The starting design is a helical minibinder of 69 residues, set against the ADP-ribose glycohydrolase OARD1. None of these binders has been made or tested, so every structure and outcome here is a computed prediction.

Target sequence: MASSDKETAENSRIKHVNGDLFSCPETDALAHCISEDCRMGAGIAVLFKKKFGGVQELLDQKKSSGEVAVLKRDKRYIYYLITKKKASHKPTYDNLRYSLKAMREHCLHNGVTDISMPRIGCGLDRLEWEEVSAILAEIFEDTDINITVYTL

Starting design: QELSDEEITIAYQMIAALARNDPDELQRLARRFYRRNPRGFREFYDELLDEIEDPERRQMLRDAMARVQ

The predicted pose of the binder on its target:
Amino acid sequence: MASSDKETAENSRIKHVNGDLFSCPETDALAHCISEDCRMGAGIAVLFKKKFGGVQELLDQKKSSGEVAVLKRDKRYIYYLITKKKASHKPTYDNLRYSLKAMREHCLHNGVTDISMPRIGCGLDRLEWEEVSAILAEIFEDTDINITVYTL
Amino acid sequence: QELSDEEITIAYQMIAALARNDPDELQRLARRFYRRNPRGFREFYDELLDEIEDPERRQMLRDAMARVQ
């Protein structure tokens, strides 16, 4: 099916897939949100922790809210958007925006062209997807980076 | 509490079963996870349910939880 991504920026494409995030191409970068303490103790974030490990490696990067921590596994980057101080806190749209800008810069410097993600910041983090998707579109509008958002 | 490697594998398989709309496989996986680690399963269930938009998939997961209790 041809994607109707004309709503996104000229060279940035945001695509939506109803399906399993972890079935995405193994060469896609992955992204999701975590807290500064790198606790991934609940929900689907537990799967990132167990699949990719690296909690101490992430902690050693000493990233704060508004930044991004990164693991490289096999031939892909796994982006951990730091959007809040503690796991029990709620993120802000500003911190999400800053974290996404940091991810964008890392992608551009490292040749990342495809990123798969859930509806970041939504669900338990209670950000509204309409606002998050607008931020995503804005930040990646002037890039050739393809973003695929998975929902169930 | 940390999930074991096997529980993580089951969790991935449950997500795949949901994506395929396969309630029988989801039920089998939920039972295996629950038998191994009921507390870990409940925590995973609560978070996963919040991430599902499709009402039929939400109900499928609820049914699986009801049947393992």
């Amino acid at each position: 099916m041809a994607s109707s991504d004309k709503e996104t920026a000229e060279n940035s494409r945001i695509k939506h897939v109803n399906g399993d995030l972890f079935s995405c191409p193994e060469t896609d970068a992955l992204a999701h949100c975590i807290s500064e303490d790198c606790r991934m103790g609940a929900g689907i974030a537990v799967l990132f922790k167990k699949k990719f490990g690296g909690v101490q490696e992430l902690l050693d990067q000493k990233k704060s809210s508004g930044e991004v921590a990164v693991l490289k596994r096999d031939k892909r980057y796994i982006y951990y958007l730091i959007t809040k101080k503690k796991a029990s806190h709620k993120p802000t749209y500003d911190n999400l925006r800053y974290s996404l800008k940091a991810m964008r810069e890392h992608c551009l410097h490292n040749g990342v062209t495809d990123i798969s993600m859930p509806r970041i910041g939504c669900g338990l983090d209670r950000l509204e997807w309409e606002e998050v998707s607008a931020i995503l579109a804005e930040i990646f509008e002037d890039t050739d980076i393809n973003i695929t958002v998975y929902t169930l | 509490q940390e999930l074991s490697d096997e529980e993580i594998t089951i969790a991935y398989q449950m997500i795949a079963a949901l994506a395929r709309n396969d309630p029988d496989e989801l039920q089998r996986l939920a039972r295996r996870f629950y038998r191994r680690n009921p507390r870990g399963f409940r925590e995973f269930y609560d978070e996963l349910l919040d991430e599902i938009e499709d009402p039929e998939r939400r109900q499928m997961l609820r049914d699986a939880m009801a049947r393992v209790q």

The binder's first helix lies along the target, with I8 against target V46 and K50, Y12 against target F22, L47 and K51, and I15 and A19 near target D20. From the binder's third helix, E47 rests on target A42, G43 and L124, while D50 forms a salt bridge with target R126. The following loop, binder residues 52 to 54, holds the target's last residue, L152, and binder R57 hydrogen-bonds to target N18. Each round makes replacements in the working design, the best binder so far, and is judged against it.

## Round 1

What happens with L3Y/I8L, in the opening loop and first helix?

Prediction: The modelled interface improves greatly, and this becomes the working design. The new residues keep the old partners: binder Y3 touches target V46, and binder L8 touches target V46 and K50. Binder Y12 loses target K51. A better fit around the nonpolar V46 is plausible, but the contacts show no clear cause, and neither replacement can be credited alone.

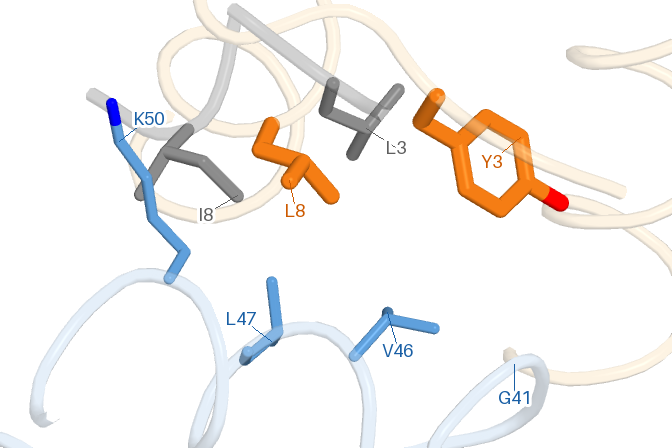
L3Y/I8L near target V46 and K50, with old side chains gray, new ones orange and target residues blue. The close-ups each come from a single predicted structure, whose polar contacts are dashed; a bond that most other predictions lack is treated as absent in the text.

## Round 2

How does the binder fare with Q1L/E51W/R57H?

Prediction: It scores below the working design, which stays. Binder E51 only grazes the target, whereas W51 lies against target G43, I44 and L47 and makes a backbone hydrogen bond to L152. Binder H57 touches target L152 but lacks arginine's bond to N18, and position 1 remains marginal. The lost bond may outweigh the added nonpolar contact, though the three effects cannot be separated.

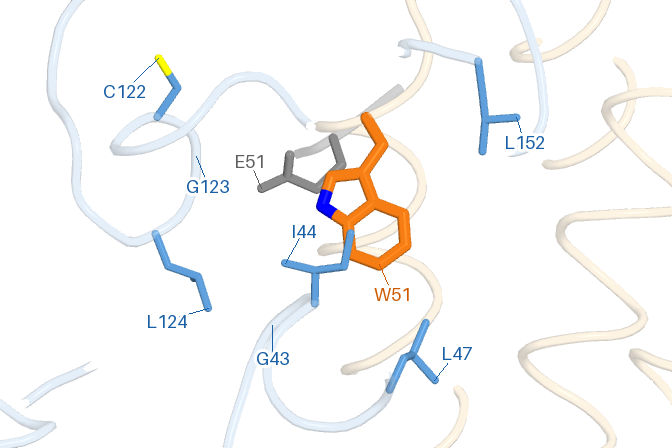
E51W with target G43, I44, L47 and L152.

## Round 3

What does R57F, in the fourth helix, do by itself?

Prediction: The predicted effect is strongly negative. The binder adopts a different pose, with F57 against target L124 and R126. Phenylalanine cannot donate a side-chain hydrogen bond to target N18. Both replacements of R57 lose that bond, suggesting that it helps position the binder.

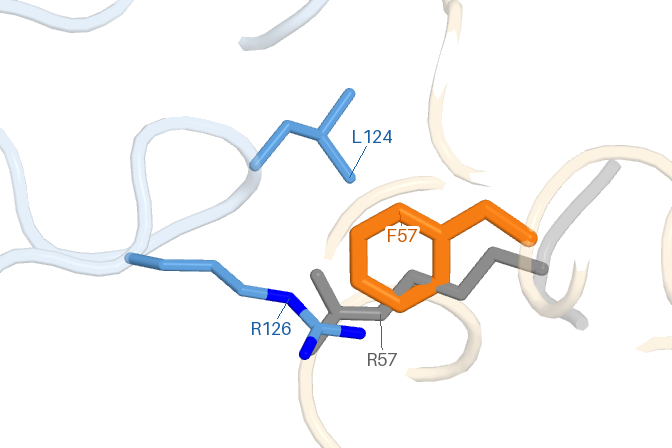
R57F by target L124 and R126, with the old binder laid onto the new pose.

## Round 4

What follows from E53V, in the loop after the third helix?

Prediction: The modelled interface improves, and V53 is carried forward. Binder E53 has a salt bridge to target R119 and touches T151; valine gives up both but keeps the backbone hydrogen bond to target L152. Binder R57 gains contact with L152, while binder E47 loses target G43. Valine favors an extended backbone, which may support the loop's pairing better than the salt bridge does.

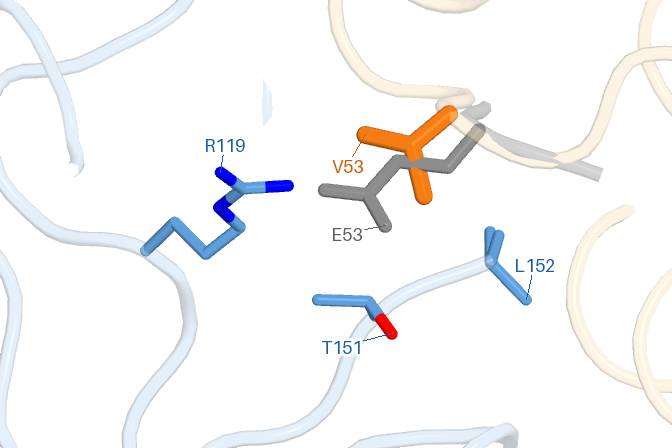
E53V beside target R119, T151 and L152.

## Round 5

Where does A16E/V53A leave the design?

Prediction: It falls far below the working design. Binder A16 just brushes target D20, and glutamate brings a second negative charge close to that aspartate. Binder A53 retains the backbone bond to target L152. Repulsion is a likely cost, although losing valine's branched side chain may also contribute.

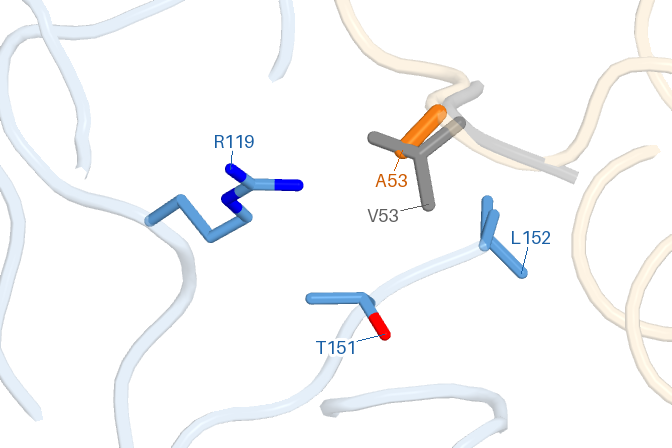
V53A beside target R119, T151 and L152.

## Round 6

What comes of Q1E/I52T/D54N, all in loops?

Prediction: The modelled interface deteriorates sharply. Binder Q1 makes a backbone hydrogen bond to target G41 in the working design, but E1 only skims R39 and G41. Binder T52 and N54 preserve their predecessors' contacts with target L152. The missing bond or threonine's smaller nonpolar surface could matter, but no single cause is established.

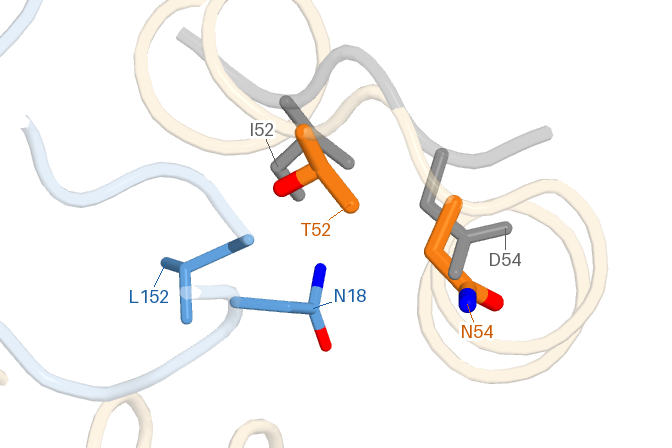
I52T/D54N with target N18 and L152.

## Round 7

What is the effect of A11G, within the first helix?

Prediction: The predicted effect is negative. Binder A11 lightly touches target L47, and glycine has no lasting contact. So small a loss may not be the whole explanation: glycine also makes a helix more flexible, and this helix carries much of the interface.

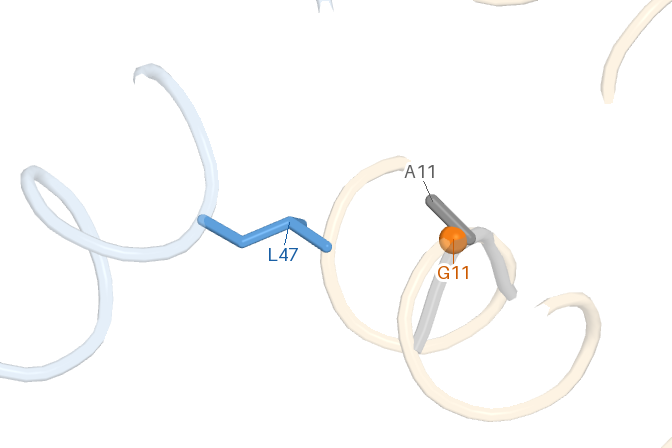
A11G near target L47.

## Round 8

How does L8A compare with the working design?

Prediction: It scores far below. Binder L8 spans target V46 and K50, while alanine reaches only K50. Elsewhere, binder Y3 gains target A42 and G43 and binder Y12 regains K51, but binder E47 loses A42 and the salt bridge from binder D50 to target R126 disappears. Leucine's reach probably helps seat the helix on V46.

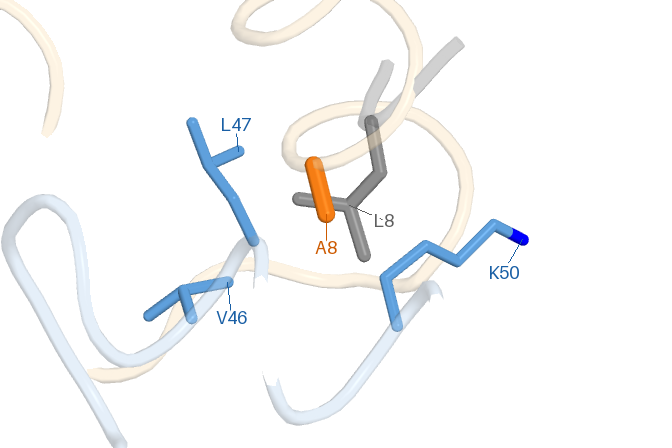
L8A facing target V46, L47 and K50.

## Round 9

And what of A19F/I52Q?

Prediction: The effect is predicted to be heavily negative, and the pose changes. Binder A19 sits against target G19 and D20, but F19 ends up at G123. Binder Q52 makes no stable contact, where isoleucine rests on target L152. A ring may be too bulky for the first site and an amide too polar for the second; either could displace the binder.

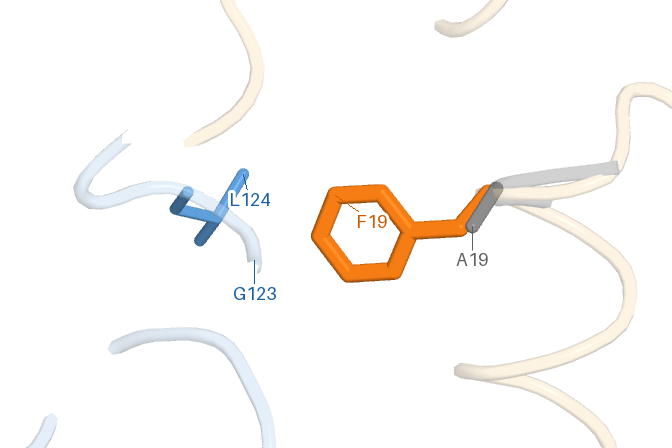
A19F by target G123 and L124, with the old binder laid onto the new pose.

## Round 10

What does L8P do in the first helix?

Prediction: The modelled interface deteriorates greatly. Binder P8 still meets target V46 and K50, yet binder A19, farther along the helix, loses target G19 and D20. New contacts from binder A11 and E47 do not compensate. Proline lacks a backbone hydrogen-bond donor and may distort the helix here.

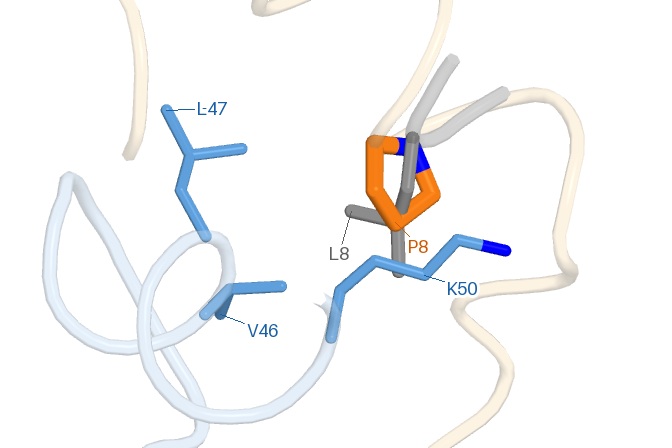
L8P facing target V46, L47 and K50.

## Round 11

How does E47R/E51P/V53P turn out?

Prediction: This variant scores well below the working design, by a large margin. Binder E47 touches target A42 and L124 and hydrogen-bonds to the G43 backbone; arginine merely grazes them. Binder P51 has no consistent contact, and P53 touches target L152 without the backbone bond. That lost pairing and two backbone-restricting prolines are plausible causes.

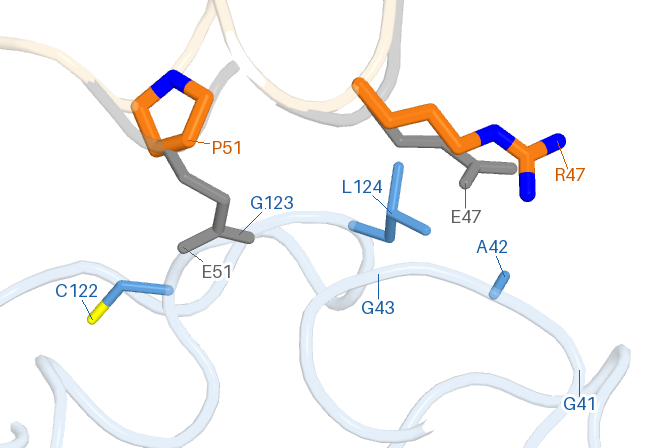
E47R/E51P near target G41 to G43 and C122 to L124.

## Round 12

What happens when A19R is the only replacement?

Prediction: The predicted effect is strongly negative. The binder cannot be placed with confidence, so arginine's contacts are unknown. One might expect it to pair with target D20, but binder A19 fits close against target G19 and D20. Together with round 9, this suggests little room for a large side chain.

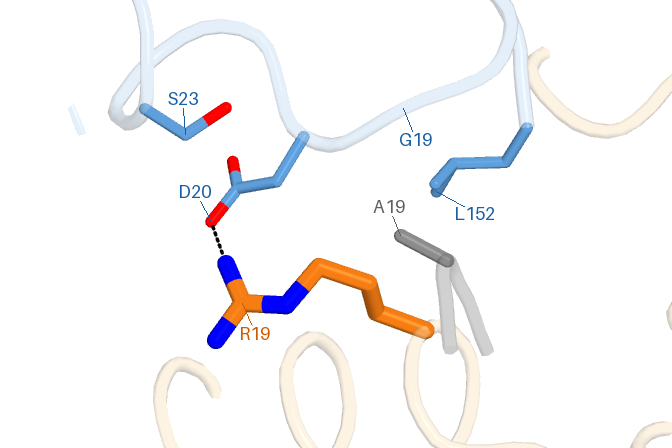
A19R near target G19, D20, S23 and L152.

## Round 13

What is the result of D50L, in the third helix?

Prediction: The design scores above the working design and takes its place. The salt bridge from binder D50 to target R126 gives way to contact between binder L50 and target G123 and L124. An exposed ion pair competes with water, so covering this nonpolar patch is probably worth more.

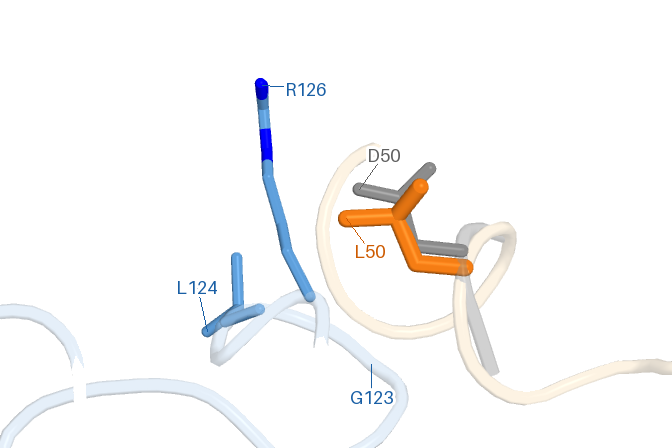
D50L with target G123, L124 and R126.

## Round 14

What does Q59R, in the fourth helix, bring?

Prediction: The modelled interface is essentially unchanged, and Q59 stays. Neither side chain makes regular contact with the target, which probably explains why the added charge matters so little.

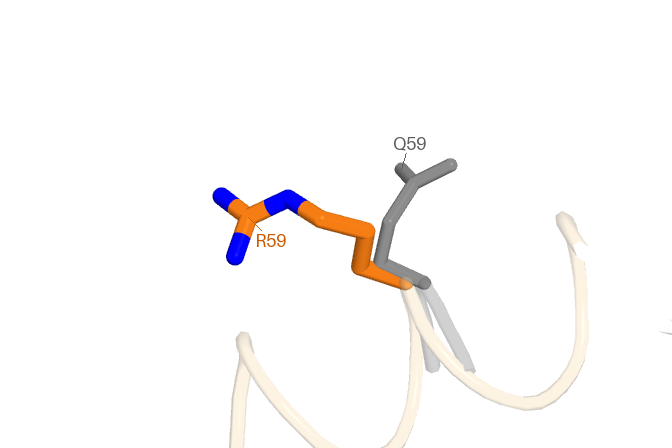
Q59R, with no target residue close enough to be drawn.

## Round 15

How does the first helix take L8W/T9E/Y12M?

Prediction: The modelled interface deteriorates steeply. Binder W8 lies on target L47, K50 and K51, leaving V46. Binder E9 loses threonine's slight touch on target K50. Binder M12 keeps target F22 and L47 but loses K50 and the hydrogen bond to the L47 backbone, and binder L50 loses target G123. Losing V46 echoes round 8, though the blame may be shared.

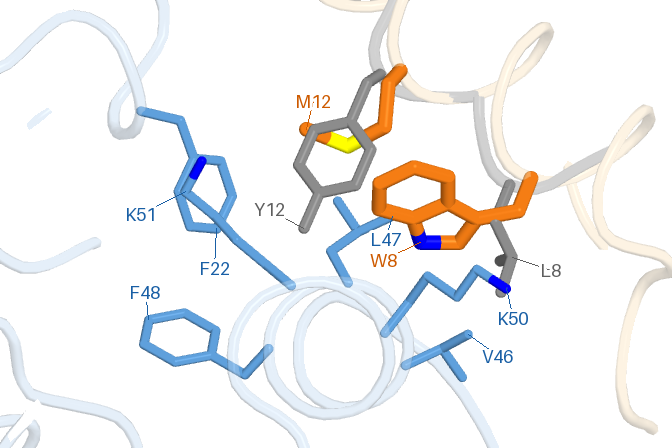
L8W/Y12M among target F22, V46, L47, K50 and K51.

## Round 16

What is the outcome of Y12L/A16P/E47A?

Prediction: The predicted effect is positive, and all three replacements are carried forward. Binder L12 keeps target F22, L47 and K50 without tyrosine's hydrogen bond. Binder P16, like alanine, scarcely meets target D20, and binder A47 retains only target L124. Meanwhile, binder T9 gains a hydrogen bond to target K50, and binder I15 reaches target L47 and L152. Smaller side chains may let the helices settle closer, but no replacement is isolated.

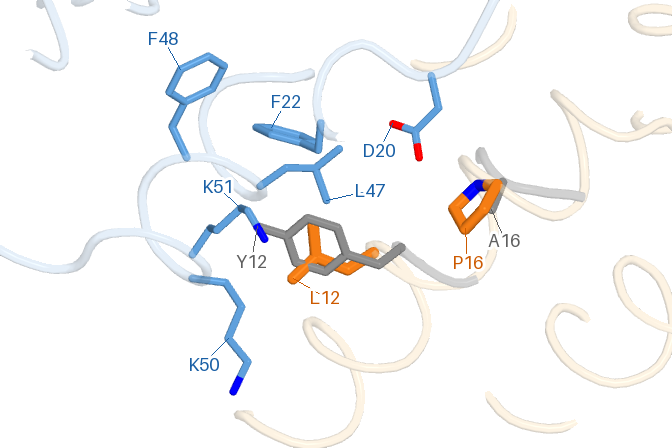
Y12L/A16P near target D20, F22, L47 and K50.

## Round 17

What changes with I15V/P16A?

Prediction: The variant scores about level with the working design, which is retained. Binder V15 keeps target D20 and L152 but loses L47, and binder A16 remains at the fringe of D20. Unless the two effects cancel, neither the longer isoleucine nor the proline is essential.

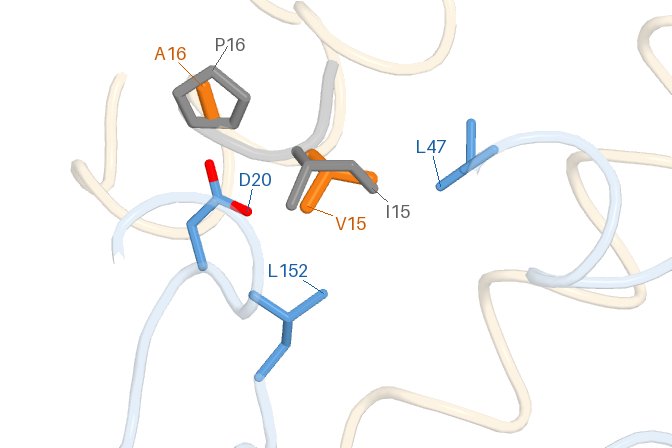
I15V/P16A near target D20, L47 and L152.

## What the target wants

The best design comes from round 16 and carries L3Y/I8L/Y12L/A16P/E47A/D50L/E53V. It scores far above the start, and its interface is modelled with confidence.

Final design: QEYSDEELTIALQMIPALARNDPDELQRLARRFYRRNPRGFREFYDALLLEIVDPERRQMLRDAMARVQ

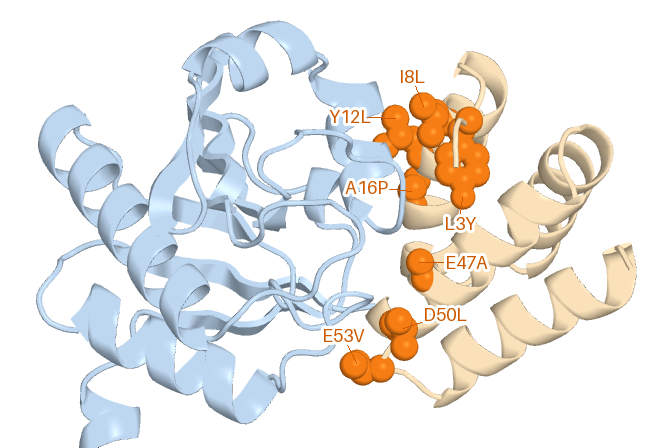
The final complex, with the target pale blue, the binder pale orange and side chains that differ from the start as orange spheres.

The predictions favor nonpolar side chains over target F22, V46, L47 and the stem of K50. Binder L8 and L12 supply them, supported by Y3, I15 and F44, while binder D5 and T9 meet the charged tip of K50. Binder position 19 is best kept small, against target G19 and D20.

Across the interface, the models prefer leucine at binder position 50, covering target G123 and L124, and valine at 53; both outperform salt-bridging residues. Binder I52 rests on target L152, the backbones of binder residues 53 and 54 pair with it, and binder R57 supplies the hydrogen bond to target N18.

The predictions argue against alanine or proline at binder position 8, glycine at 11, bulk at 19 and phenylalanine at 57. Less certainly, because they come with other replacements, they also disfavor tryptophan at 8, negative charge at 16, polar residues at 52 and proline at 51 or 53.